# Side-chain substitutions in a minibinder against Q9BQP7

The target is the protein with UniProt accession Q9BQP7.

Target sequence: VPQNWFPIFNPERSDKPNASDPSVPLKIPLQRNVIPSVTRVLQQTMTKQQVFLLERWKQRMILELGEDGFKEYTSNVFLQGKRFHEALESILSPQETLKERDENLLKSGYIESVQHILKDVSGVRALESAVQHETLNYIGLLDCVAEYQGKLCVIDWKTSEKPKPFIQSTFDNPLQVVAYMGAMNHDTNYSFQVQCGLIVVAYKDGSPAHPHFMDAELCSQYWTKWLLRLEEYTEKKKNQ

Starting binder sequence: SPERLEEIIRKLEEAVKLFEEGKMEEALDILWEVLEELLELIEETGDPELYEILLRVMDALDLIDYGRPEEAIRILEEAIRRLEELIE

This is the structural model for those sequences.
């Protein structure tokens, strides 16, 4: 149990639409400051298991590709992920009417992979939007807040070259989702809250993406784990 | 310690049973716990046989994700036998 517990949900907020809510999805700009991002906290608090798996993967890739080949590979993977997120933001934007769509941006197996998920996504409320937890002192940039099969979710889009049919294989992705959720639910830039999460893992070959829905109870369980990681991060920085 | 190896064996046996029952997520939760405990034992003992067993558990995890649970089960049963030999 973390020493500095804080609730993930805000009882003063509703998850229902408000007549005064904007019709255009929120896109709060990310401000750089001294407090850590969700991804930095997670990277700096990797477990011994995670470090082992990452290092073994790196060594195998370097053996296969060489160091220069590995650098090119990781650069390409990063670019593909960036283009995937840009494409999704464009697809989900309600102002996508006369924008010139980059056909190459929309021509990817990853976009094909998520088509069956996108059919169930509606009511987009935020896209590529910053969140800040002012009490716990962390920030993030969430991908999407929208309804998925009738449930308002923080949605996180991921690319993978390996199948991830089970949430257990998504490593820290659930922690990322709940960290964004907890921050958003207590961020004064937002007037509503979200109690569910969705991780969508998309594949380069266009195979159907795997959705990983997180109901409120599962989000609460992962929230506790996130608080422990944030606590570990804070303690490490005190001892520097 | 024989007690920690016995606990890992019990966890692996339970994971196999859960895989056979089609309860994939519960079994995977156990396998990730086993991987963590194996890494701790390897760090403490330096035992190369535990490292080889770790790699087999990792193979089983991959096979589950690729939809090949029967092969994963065979690998886990082999891992159990190898752990039992270490206790003797």
């Amino acid at each position: 149990v973390p020493q500095n517990w804080f609730p993930i949900f805000n009882p003063e907020r509703s998850d229902k639409p408000n007549a005064s809510d904007p019709s255009v999805p929120l896109k709060i700009p990310l401000q750089r400051n001294v407090i850590p991002s969700v991804t930095r906290v997670l990277q700096q608090t990797m477990t011994k298991q995670q470090v082992f798996l990452l290092e073994r993967w790196k060594q195998r890739m370097i053996l296969e590709l060489g160091e220069d080949g590995f650098k090119e590979y990781t650069s390409n993977v990063f670019l593909q992920g960036k283009r995937f997120h840009e494409a999704l933001e464009s697809i989900l934007s309600p102002q996508e009417t006369l924008k010139e769509r980059d056909e190459n941006l929309l021509k990817s197996g990853y976009i094909e992979s998520v088509q069956h998920i996108l059919k169930d996504v509606s009511g987009v409320r935020a896209l590529e939007s910053a969140v800040q937890h002012e009490t716990l002192n962390y920030i993030g940039l969430l991908d999407c807040v929208a309804e998925y099969q009738g449930k308002l979710c923080v949605i996180d889009w991921k690319t993978s070259e390996k199948p991830k049919p089970f949430i257990q294989s998504t490593f820290d992705n659930p922690l990322q989702v709940v960290a964004y959720m907890g921050a958003m639910n207590h961020d004064t830039n937002y007037s509503f809250q979200v109690q569910c999460g969705l991780i969508v893992v998309a594949y380069k070959d266009g195979s159907p993406a795997h959705p990983h829905f997180m109901d409120a109870e599962l989000c609460s369980q992962y929230w506790t784990k996130w608080l422990l990681r944030l606590e570990e991060y804070t303690e490490k920085k005190k001892n520097q | 310690s024989p007690e920690r190896l016995e606990e890992i064996i019990r966890k692996l046996e339970e994971a196999v049973k859960l895989f056979e029952e089609g309860k994939m997520e519960e079994a995977l939760d156990i396998l990730w716990e086993v991987l963590e405990e194996l890494l701790e034992l390897i760090e403490e003992t330096g035992d190369p046989e535990l490292y080889e067993i770790l790699l087999r558990v990792m193979d089983a995890l991959d096979l589950i994700d690729y939809g090949r649970p029967e092969e994963a089960i065979r690998i886990l049963e082999e891992a159990i036998r190898r752990l039992e030999e270490l206790i003797e």

Every structure and binding outcome described here is computed, not measured.

## Trial 1: M24I and E36M

The starting binder is the first template, and changing M to I at position 24 and E to M at position 36 lowers its predicted affinity. Both sites lie on helix 2. I24 still touches target F166, and M36 rests against target K48 and Q49, where E36 only grazed Q49. However, binder E25 leaves target F166, binder M58 leaves target R56, and binder W32 loses its hydrogen bond to the target Q168 backbone. These losses may outweigh the added packing.

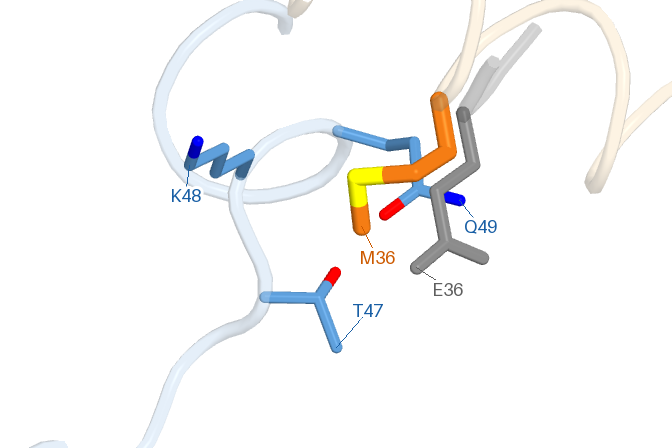
E to M at position 36 beside target T47, K48 and Q49, with the old side chain gray, the new one orange and target residues blue. These views use one predicted model apiece and draw its polar contacts as dashes; the text follows the consensus of the predictions, so the two can differ.

## Trial 2: M24I and E25Q

Pairing M to I at position 24 with E to Q at position 25 gives a poorer predicted binder. I24 stays against target F166, but the uncharged Q25 retains only target Q168, losing F166. The hydrogen bond from binder W32 to target Q168 also disappears. A looser fit against this part of the target may be responsible.

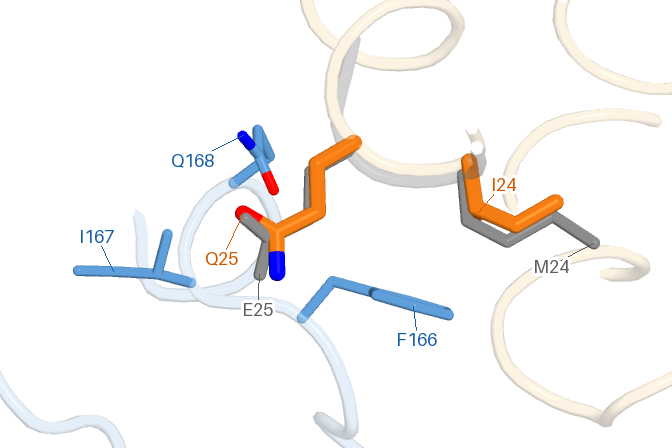
E to Q at position 25 and M to I at position 24, near target F166, I167 and Q168.

## Trial 3: L35M, L39I and M58I

With L to M at position 35, L to I at position 39 and M to I at position 58, predicted affinity rises, and this design becomes the template. On helix 2, M35 preserves contact with target Q49 and L53, while I39 adds target K48 to Q49 and F52. On helix 3, the shorter I58 keeps target F52 and L53 but releases R56.

Binder E36 now meets target Q49, and binder E40 forms a salt bridge with target K48, although binder W32 loses its bond to target Q168. Closer packing and charge pairing along the target helix plausibly explain the gain, which cannot be assigned to one substitution.

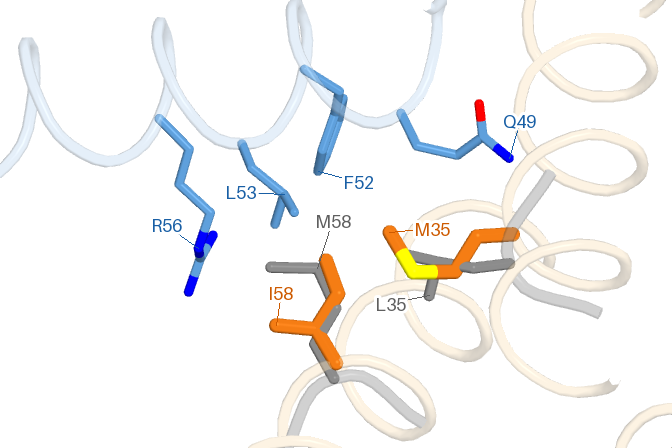
M to I at position 58 and L to M at position 35, near target Q49, F52, L53 and R56.

## Trial 4: L54I, L55I and Y66E

Changing L to I at positions 54 and 55 and Y to E at position 66 leaves predicted affinity about level, so the template stays. On helix 3, I54 maintains contact with target F52, I55 keeps target R56 but loses F52, and E66 scarcely reaches target P163, where the tyrosine rested. Binder W32 regains its bond to target Q168, perhaps offsetting the lost salt bridge between binder E40 and target K48.

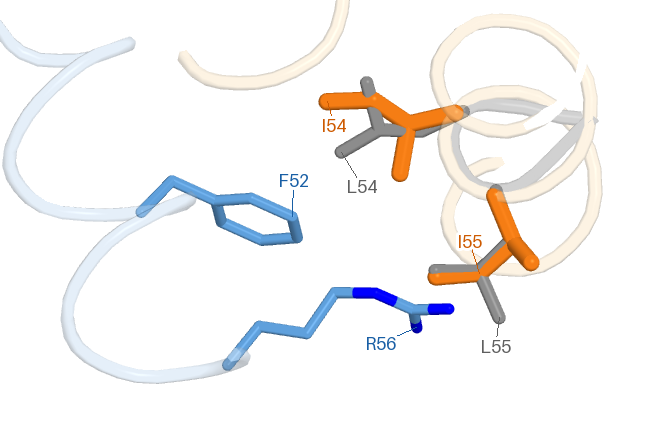
L to I at positions 54 and 55, near target F52 and R56.

## Trial 5: L54I

Alone, L to I at position 54 makes no appreciable difference to predicted affinity and is not retained. Either isomer lies against target F52, suggesting that this aromatic ring tolerates both hydrophobic shapes. Binder W32 recovers its bond to target Q168, while binder M35 loses target Q49.

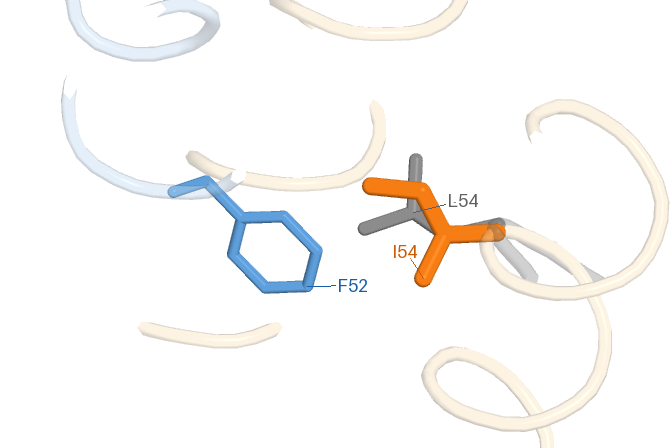
L to I at position 54, beside target F52.

## Trial 6: M24I, M35L and I58M

Predicted affinity falls with M to I at position 24, M to L at position 35 and I to M at position 58. Each site keeps its partners, and M58 again reaches target R56. Yet binder E36 separates from target Q49, and binder I39 and E40 no longer nestle against target K48. This undoes packing gained in trial 3, hinting that it matters more than reaching target R56.

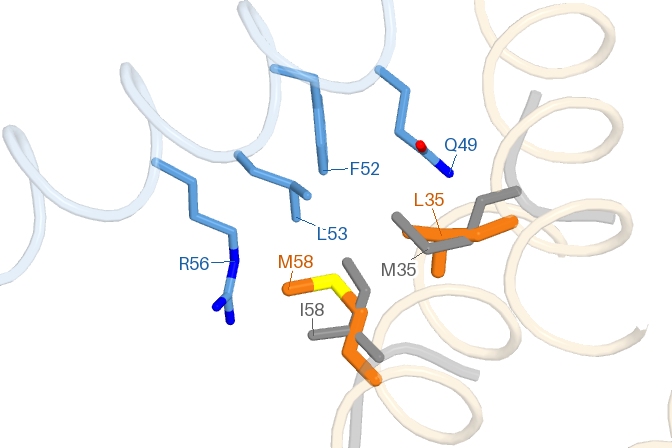
I to M at position 58 and M to L at position 35, near target Q49, F52, L53 and R56.

## Trial 7: L55I, I58V and Y66E

Together, L to I at position 55, I to V at position 58 and Y to E at position 66 yield a slightly better predicted binder, which becomes the template. I55 keeps target F52 and R56, the smaller V58 holds target L53 but loses F52, and E66 largely withdraws from target P163. The contacts only diminish and do not explain the gain.

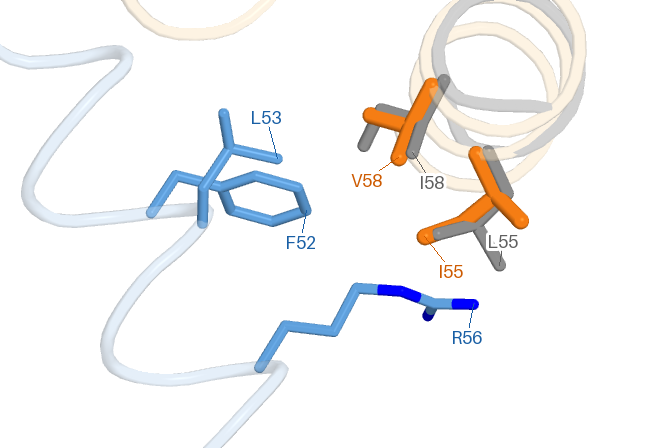
I to V at position 58 and L to I at position 55, near target F52, L53 and R56.

## Trial 8: V58I and E66F

Substituting V to I at position 58 and E to F at position 66 reduces predicted affinity. I58 adds target F52 to L53, and the F66 ring lies against target P163, which glutamate only brushed. Aromatic rings often pair well with proline, so these added contacts leave the decline unexplained.

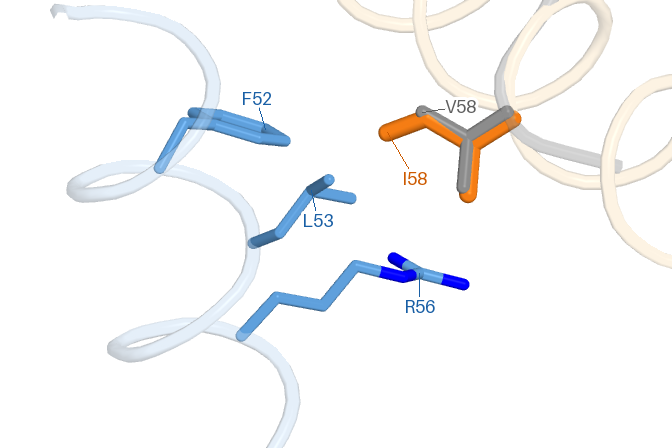
V to I at position 58, near target F52, L53 and R56.

## Trial 9: M24I and V58I

The design with M to I at position 24 and V to I at position 58 is a poorer predicted binder than the template. I24 keeps target F166 and I58 gains target F52, but binder E25 slips away from target F166. That loss also accompanies the declines in trials 1 and 2 and may contribute here.

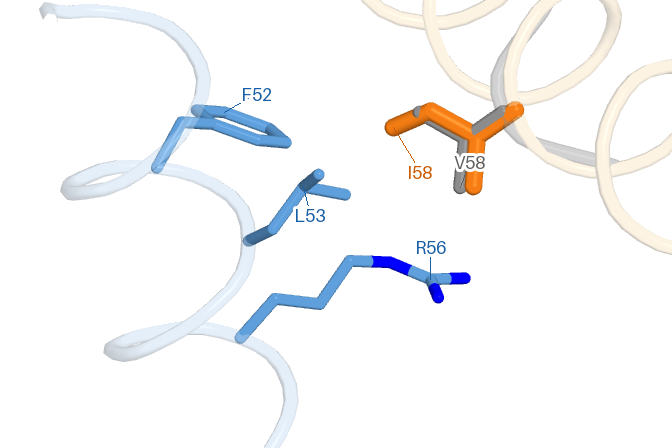
V to I at position 58, beside target F52, L53 and R56.

## Trial 10: L54I, V58I and L61W

Combining L to I at position 54, V to I at position 58 and L to W at position 61 raises predicted affinity slightly, and all three enter the template. I54 stays on target F52, and I58 reaches it too. Whereas L61 had no consistent target partner, W61 extends from helix 3 to lie against target Q168 and hydrogen-bond to S169. Binder W32 also gains target Q50. The large ring and NH donor of W61 plausibly suit its polar partners, although this substitution is not tested alone.

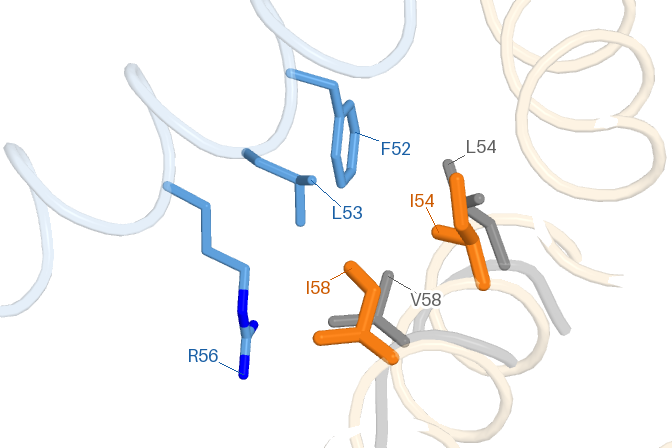
V to I at position 58 and L to I at position 54, near target F52, L53 and R56.

## Trial 11: D29E and I58V

After D to E at position 29 and I to V at position 58, predicted affinity is essentially unchanged, and the template stands. The longer E29 on helix 2 preserves the packing and hydrogen bond with target Q168. V58 loses target F52, but binder I55 picks it up, and binder D59 forms a salt bridge with target R56. These neighbors may compensate for the smaller valine.

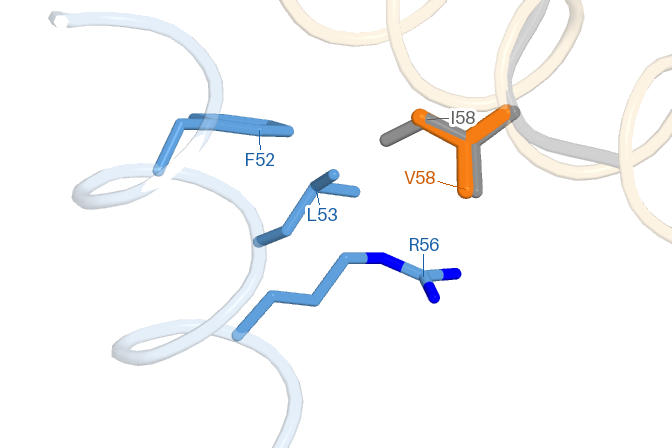
I to V at position 58, near target F52, L53 and R56.

## Trial 12: W32H and E40D

Predicted affinity falls sharply with W to H at position 32 and E to D at position 40. W32 spans target Q49, Q50, L53 and F171, whereas the smaller H32 touches and hydrogen-bonds to Q49 alone. D40 keeps the salt bridge to target K48 without the accompanying packing, and binder E36 loses target Q49. Removing the broad tryptophan surface is a likely cause, though the shorter acid may share responsibility.

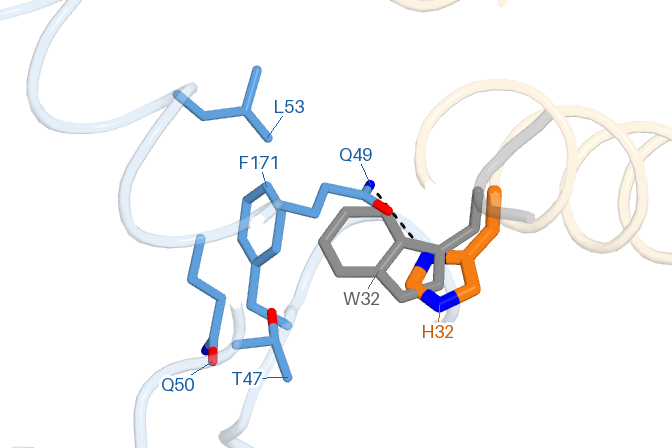
W to H at position 32, among target T47, Q49, Q50, L53 and F171.

## Trial 13: M24I

By itself, M to I at position 24 gives a comparable predicted binder and is not carried forward. Both hydrophobic side chains meet target F166, and no other contact shifts. The earlier declines involving I24 may therefore reflect the accompanying substitutions or the different templates.

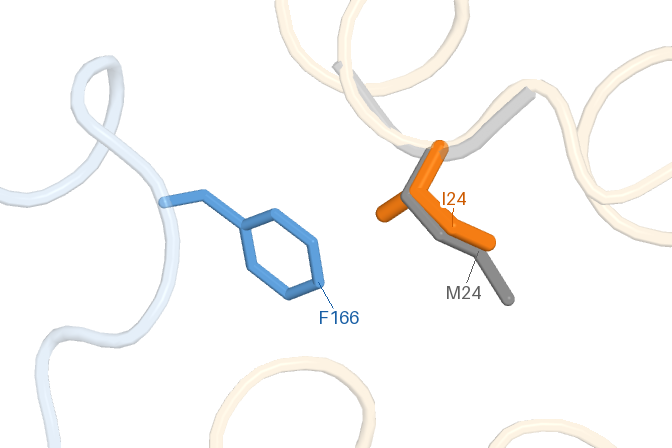
M to I at position 24, beside target F166.

## Trial 14: L28Y and Y51M

Introducing L to Y at position 28 and Y to M at position 51 makes a poorer predicted binder, so the template is kept. Y28 still meets target F166 and Q168, and M51 still meets target F52. Binder D59 and D62 gain salt bridges to target R56 and K162, respectively, but binder D29 loses packing against target Q168, and binder M35 leaves target Q49 and L53. The altered side-chain sizes may unsettle helix 2.

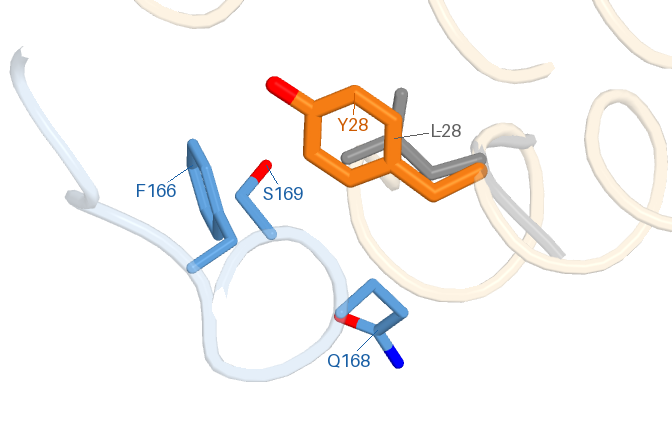
L to Y at position 28, near target F166, Q168 and S169.

## The resulting design and the target's preferences

The template from trial 10 is the best overall, a far better predicted binder than the start, with a confidently modelled interface. It carries the substituted residues M35, I39, I54, I55, I58, W61 and E66.

Final binder sequence: SPERLEEIIRKLEEAVKLFEEGKMEEALDILWEVMEELIELIEETGDPELYEIIIRVIDAWDLIDEGRPEEAIRILEEAIRRLEELIE

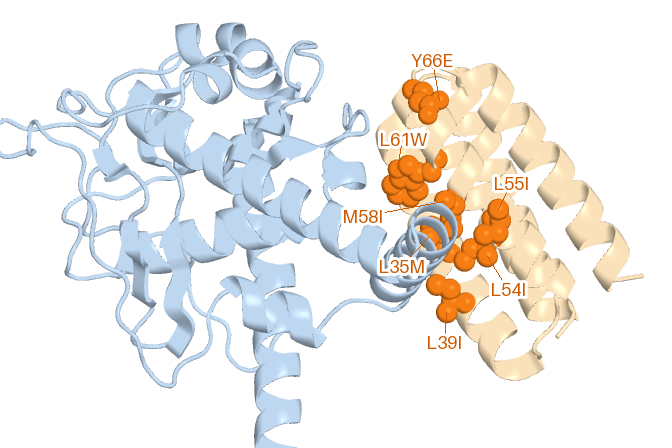
The final complex, with the target pale blue, the binder pale orange and side chains that differ from the start as orange spheres.

The predictions favor a hydrophobic face against target F52 and L53, built from binder M35, I39, Y51, leucine or isoleucine at 54, and isoleucine or valine at 58. They favor tryptophan at binder position 32, spanning target Q49, Q50, L53 and F171, and the best model pairs binder E40 and E43 with target K48.

Around target F166, Q168 and S169, the favored binder has methionine or isoleucine at 24, E25, L28, either acid at 29, and hydrophobic I64, with W61 and D65 supplying hydrogen bonds. Binder position 66 appears not to need an aromatic ring.

The predictions most strongly disfavor shrinking binder W32 and E40 together. They also disfavor the combinations that introduce Q25, M36, F66, Y28 with M51, or L35 with M58, though none of these substitutions is tested alone.